# Designing a minibinder against a carboxymuconolactone decarboxylase-like protein

A tyrosine stands on one of the target's helices, offering both a ring and a hydroxyl to a partner. Around it lie methionines and a phenylalanine, bordered by charged side chains. The target is a carboxymuconolactone decarboxylase-like domain-containing protein from Actinomycetes, and the binder has 84 residues.

Target: MTGTHRLLEGNIMTGVNLSKQHPSVYKSLMKLDADVKAALETAGVDPLLVELVKIRVSQLNGCAFCLRMHTRDAVAKGETTDRLAVVAAWWEAQYFSDQERAALALAEQVTALAVPERRTWDDGSLTDEQVSAISWLATVMNAWNRVAVTSHYPVAP

Starting binder: MTERERRKAEILEMLERMEALLAEAKAEEDEEAIDAAEDVAFDLMDAVDFNEGQGGIEFMSDAELAEAVEEFRQRLNDFLARYQ

Computed backbone of the complex, before any changes:
């Protein structure tokens, strides 16, 4: 066997669609997502902050499907191109409130599970209820990213 | 407003209505209505956001949007007739 040609020809990902293969599992994740949405609303978490967290988690996990979806949702809610352009480096920008910074830091910690405290943002701007709701949001968003990436959801223009 | 824009707006409105009906069913602790509302609401949420990975309403063809509108109109009306 020579070169890379066999690997390229044999490694085309035809992905199992997890949502179609196990629709009851998919619906259970949707129910969890709905419960987390309710918790965020009850905790008074700003809907635009919710979209920032979803975008940031999706950037970290490389989920193009989720990135496009949540970027569109954020713009529909009034997000700007400047803020979107710099959310991947949010700690270097002055576009984000203290609550947004705390939420973004928390989302990175939940996603990485080993993130050092150098980018933690524990300034008391979030209540315990908000911390818990945002942590669940990041957790569920990580699950969605894995479903989309593992299923190879198409992202076409 | 184009027909495409009108159809997308209608699907979003039906999702909002079903989310409100689901919240009402939960507040009343009506388990049968909760199950029925979740069935419709989660399928609407899927159509709006994911369409099982094919792309939500922003990426549906005009034919897919028309079919979704007719399907969910029927399912919403059936729910209202049974649980109103």
């Amino acid at each position: 066997m020579t070169g890379t040609h066999r690997l390229l020809e044999g490694n085309i990902m035809t992905g199992v669609n997890l949502s179609k293969q196990h629709p009851s599992v998919y619906k259970s994740l949707m129910k969890l997502d709905a419960d987390v949405k309710a918790a965020l609303e009850t905790a008074g978490v700003d809907p635009l902050l919710v979209e920032l967290v979803k975008i940031r988690v999706s950037q970290l996990n490389g989920c193009a499907f989720c990135l496009r979806m949540h970027t569109r949702d954020a713009v529909a809610k009034g997000e700007t191109t400047d803020r979107l352009a710099v959310v991947a480096a949010w700690w270097e920008a002055q576009y984000f409130s203290d609550q947004e910074r705390a939420a973004l830091a928390l989302a990175e910690q939940v996603t990485a599970l080993a993130v050092p405290e150098r980018r933690t943002w524990d300034d008391g701007s979030l209540t315990d209820e908000q911390v818990s709701a945002i942590s669940w949001l990041a957790t569920v968003m990580n699950a969605w990213n894995r479903v989309a990436v593992t299923s190879h959801y198409p992202v076409a223009p | 407003m184009t027909e495409r824009e009108r159809r997308k707006a209608e699907i979003l409105e039906m999702l909002e209505r079903m989310e409100a009906l689901l919240a009402e069913a939960k507040a009343e602790e009506d388990e049968e209505a909760i199950d029925a509302a979740e069935d419709v609401a989660f399928d609407l949420m899927d159509a709006v956001d994911f369409n099982e990975g094919q792309g939500g309403i922003e990426f549906m063809s005009d034919a897919e949007l028309a079919e979704a509108v007719e399907e969910f109109r029927q399912r919403l009306n059936d729910f209202l007739a049974r649980y109103q």

The structures and binding changes here come from a prediction model and its scoring, with nothing measured in the lab.

The binder lays its second helix across the target's Tyr26, Lys27, Met30 and Lys31, reaching Phe65 and Met69. The following loop meets the target's Asn17, Lys20, Arg68 and Arg72. Each round is compared with the current lead, initially the starting design.

## The end of helix 2 and the turn

Round 1 tries G53Y, which ranks far worse. The binder's loop residue Gly53 only grazes the target's Phe65, Tyr153 and Pro154, and with tyrosine there the complex cannot be modelled reliably. The ring may lack room, or the loop may need a backbone shape that suits glycine.

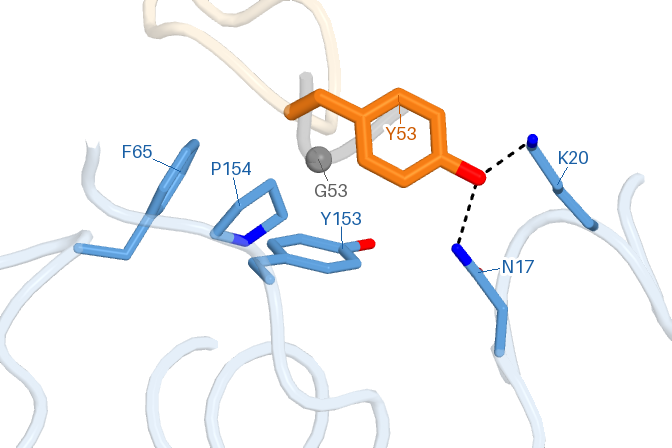
G53Y near the target's Phe65, Tyr153 and Pro154, with the old side chain gray, the new one orange and target residues blue. Here and below, any dashes link polar atoms that lie close in one sampled model; only those that persist from model to model count as bonds in the text.

In round 2, F50Q+G53P is predicted to be severely damaging. The binder's Phe50, on helix 2, rests against the target's Phe65, Met69 and Trp144. Glutamine puts a polar group at this greasy position, while proline constrains the loop. No dependable binding arrangement emerges, and either replacement could be responsible.

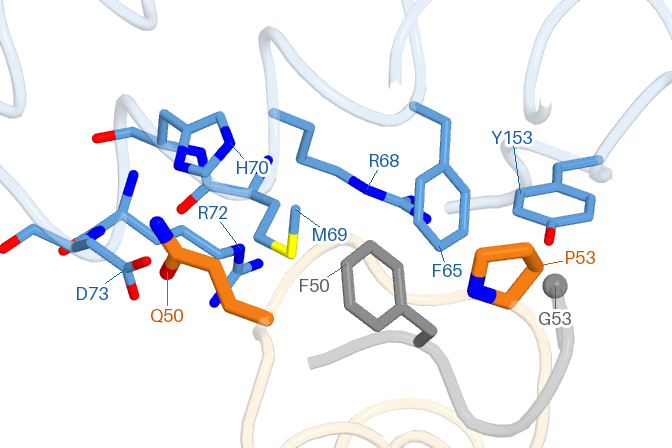
F50Q+G53P laid onto the earlier pose, near the target's Phe65, Met69 and Tyr153.

Round 3, D49M+G53W, is greatly inferior by the score. The binder's Asp49, on helix 2, touches the target's Met69 and sits near the like-charged Asp73. Methionine removes that charge, but the variant's placement is uncertain. Round 1 makes the bulky tryptophan a suspect, without isolating its effect.

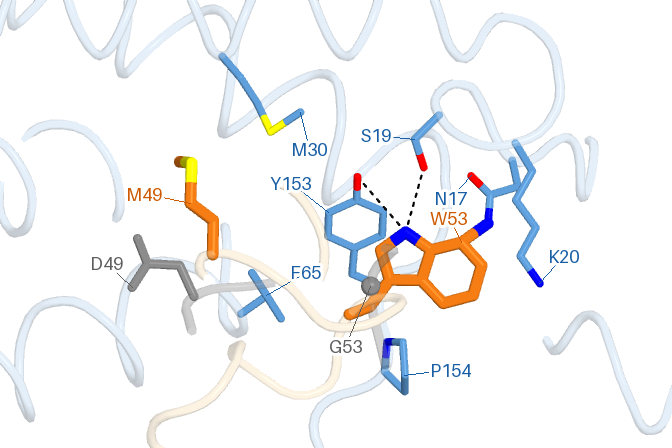
D49M+G53W, with the target's Lys20, Met30, Phe65 and Tyr153 among the residues drawn.

E52G, in round 4, is predicted to be tolerated, ranking about level with the current lead, and is not kept. The binder's loop residue Glu52 lies against the target's Lys20 and makes a backbone hydrogen bond to Asn17. Glycine gives up the packing but retains the bond, suggesting that this side chain contributes little.

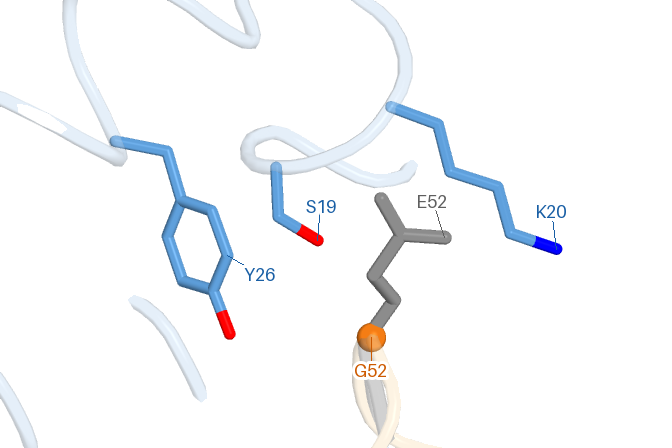
E52G beside the target's Ser19, Lys20 and Tyr26.

## The loop and the helix beside it

Round 5 makes the replacement F59I and ranks worse. The binder's loop residue Phe59 packs against the target's Arg68 and Arg72, whereas isoleucine scarcely reaches them. A flat aromatic ring probably suits arginine side chains better than a shorter, branched group does.

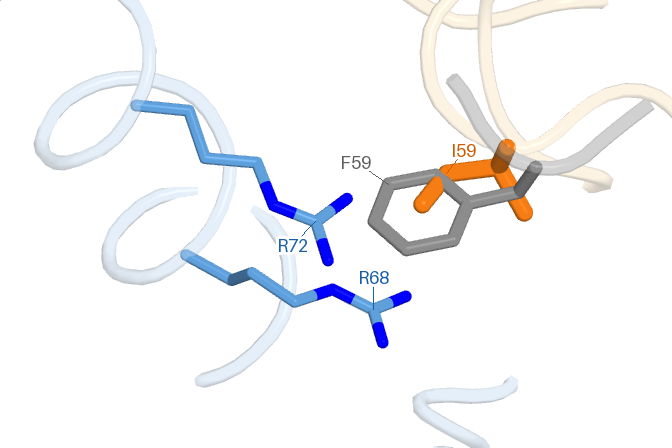
F59I beside the target's Arg68 and Arg72.

For G55F, round 6, the prediction is heavy damage. The binder's Gly55 just brushes the target's Phe65, and introducing a ring leaves the docking unresolved. As at position 53, the loop may need a small or flexible residue.

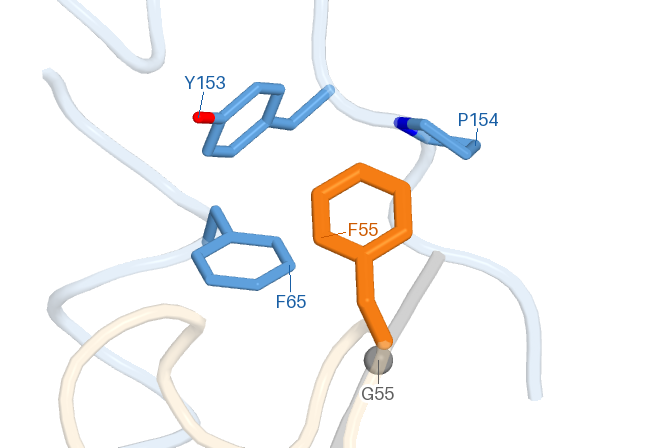
G55F laid onto the earlier pose, near the target's Phe65, Tyr153 and Pro154.

Round 7 tests E58G, which is inferior by the score. The binder's loop residue Glu58 has only fleeting contact with the target's Arg72, and glycine has no steady contact at all. The binder's Asp49 also loses its packing on the target's Met69. Glutamate may offer a helpful negative charge or steady the loop.

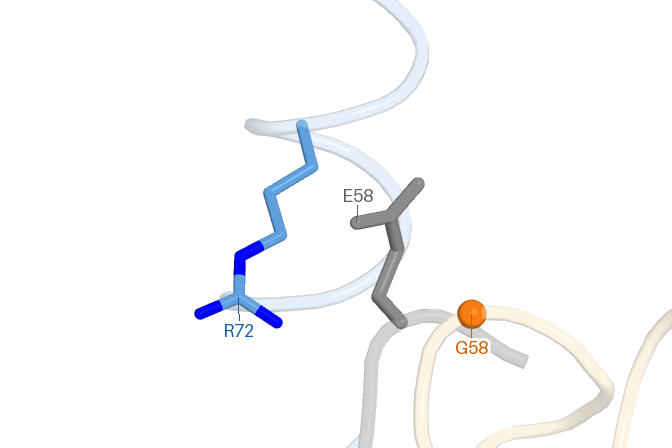
E58G near the target's Arg72.

M45K+E52M ranks much worse in round 8, with no trustworthy model of the complex. In the current lead, the binder's Met45, on helix 2, lies against the target's Met30. Since position 52 tolerates glycine, a charge at this nonpolar contact is the likelier cause, although methionine at 52 is never tested alone.

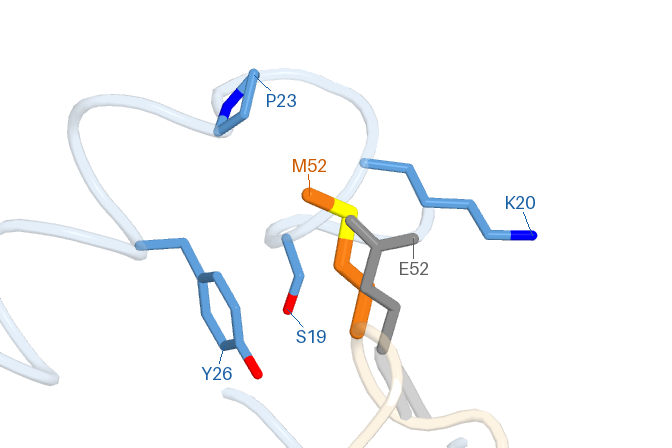
E52M beside the target's Ser19, Lys20, Pro23 and Tyr26.

Round 9 brings F59V, predicted to be highly damaging. Where the binder's phenylalanine lies against both target arginines, valine makes only glancing contact with Arg72. Valine is smaller than isoleucine and fares worse, consistent with a need for reach and surface area.

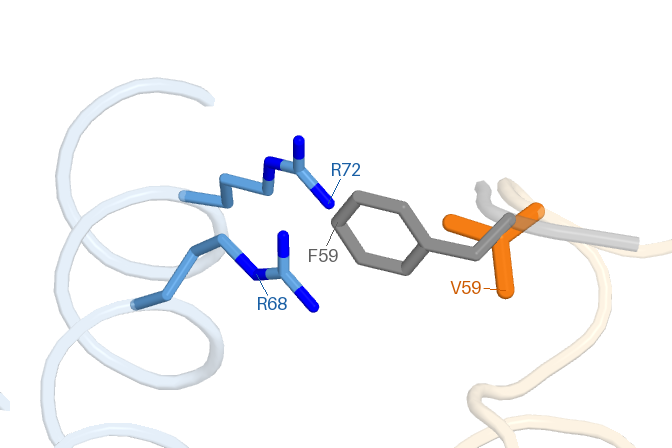
F59V beside the target's Arg68 and Arg72.

With D46A, round 10 is far inferior by the score. The binder's Asp46, on helix 2, hydrogen-bonds to the target's Tyr26 and packs against Tyr26 and Met30. Alanine's side chain cannot make that bond, and the binder finds no convincing position. The aspartate probably helps fix the helix in place.

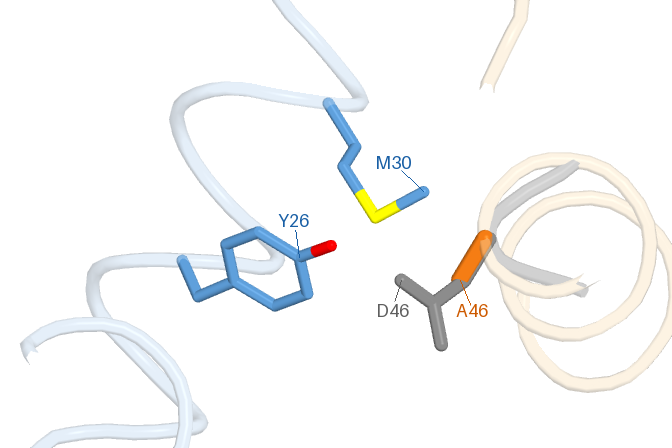
D46A laid onto the earlier pose, beside the target's Tyr26 and Met30.

In round 11, E58R ranks far worse, and its binding mode is uncertain. The binder's negative charge near the target's Arg72 becomes positive. With round 7, this suggests that removing the charge costs something and reversing it costs more, although such a faint contact leaves the explanation tentative.

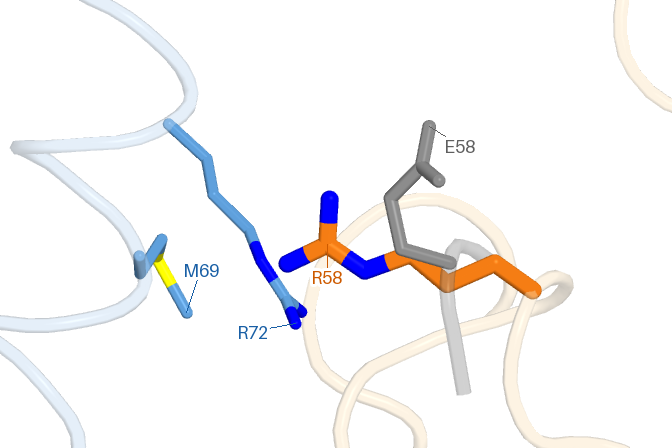
E58R near the target's Met69 and Arg72.

Round 12's F50K is predicted to do serious damage. The binder loses the ring that meets the target's Phe65, Met69 and Trp144, and no reliable complex is found. Both glutamine and lysine at this position appear in much poorer variants, which fits a preference for a hydrophobic side chain.

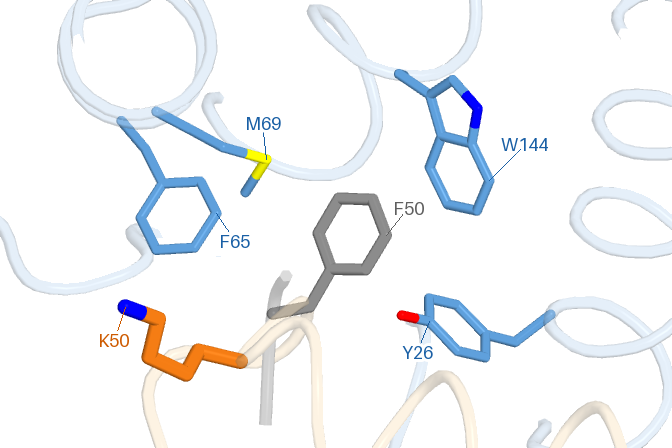
F50K among the target's Tyr26, Phe65, Met69 and Trp144.

## The charged rim

Round 13 combines D49R+Q54E, which is superior by the score and becomes the current lead. The binder's Arg49 still touches the target's Met69, but forms a salt bridge with Asp73 where aspartate faced a like charge. In the loop, Gln54 hardly meets the target's Lys20, whereas Glu54 forms a salt bridge with it.

Elsewhere, the binder's Glu52 gains packing and a backbone hydrogen bond with the target's Ser19, while the binder's Phe50 and Phe59 lose contact with Trp144 and Arg72, respectively. Charge complementarity plausibly explains the gain, but neither replacement can be credited alone.

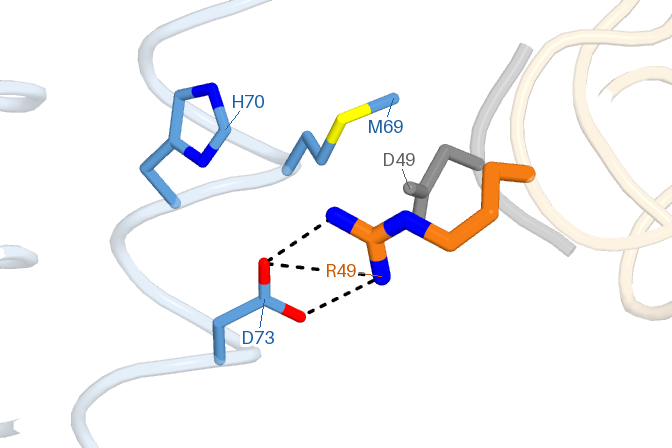
D49R beside the target's Met69, His70 and Asp73.

F59Y, in round 14, is predicted to be advantageous and is carried forward. The binder's Phe59 by now packs only against the target's Arg68. Tyrosine hydrogen-bonds to Arg68 and to the backbone of the target's Ala156, against which it also packs. It apparently succeeds by keeping the ring that isoleucine and valine lack while adding a hydroxyl with polar partners in reach.

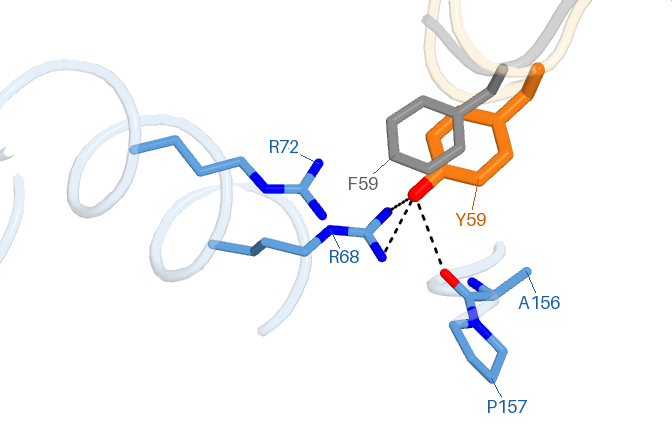
F59Y among the target's Arg68, Arg72, Ala156 and Pro157.

## Helix 2 across Met30

Round 15 introduces F42L, which ranks better and is kept. The binder's Phe42 lies against the target's Lys27, Met30, Lys31 and Ala34, and leucine retains all but Ala34. The binder's Asp39 gains a backbone hydrogen bond with the target's Lys27, and the binder's Glu52 now packs against the target's Tyr26. The smaller hydrophobic side chain may let the helix settle more snugly.

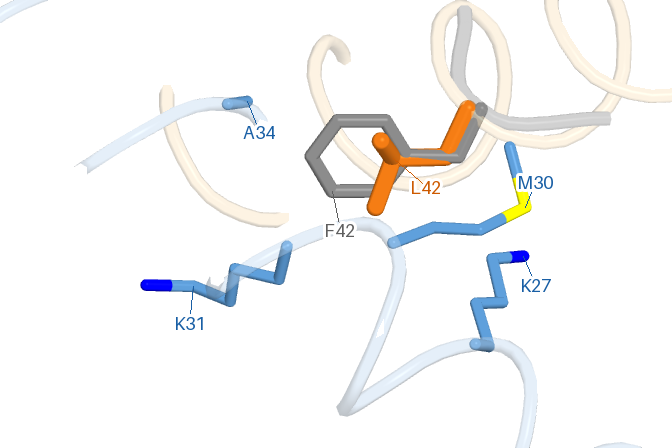
F42L among the target's Lys27, Met30, Lys31 and Ala34.

## The whole interface

The best design carries F42L+D49R+Q54E+F59Y. It ranks far better than the start, and its interface is predicted with confidence.

Final binder: MTERERRKAEILEMLERMEALLAEAKAEEDEEAIDAAEDVALDLMDAVRFNEGEGGIEYMSDAELAEAVEEFRQRLNDFLARYQ

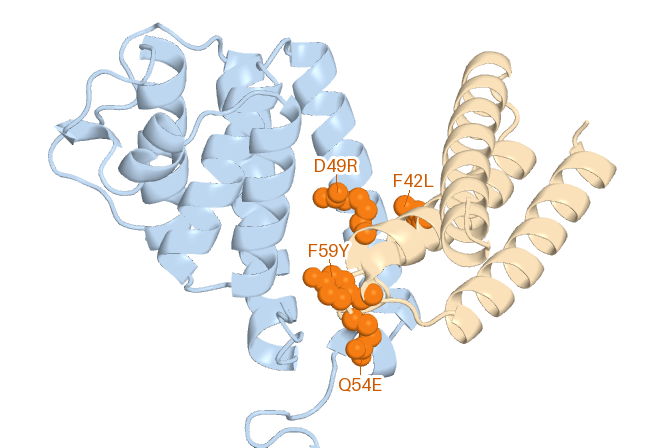
The final complex, with the target pale blue, the binder pale orange and side chains that differ from the start as orange spheres.

The predictions favor a hydrophobic stripe on the binder's helix 2: Leu42 and Met45 against the target's Met30, and Phe50 against Met30, Phe65 and Met69. They also favor Asp46 for its hydrogen bond to the target's Tyr26, and Tyr59 for its ring and hydroxyl near the target's Arg68 and Ala156.

At the rim, the favored design pairs opposite charges. The binder's Arg49 meets the target's Asp73 and Glu54 meets Lys20, a combination tested only together. The binder's Glu38 pairs with the target's Lys31, and Asp39 and Asp43 with Lys27, though these are never varied.

Binder position 52 tolerates losing its side chain, while 58 prefers glutamate to glycine or arginine. The predictions argue against bulk in place of the binder's Gly53 or Gly55, short branched residues at 59, alanine at 46, and lysine at 50 and probably at 45.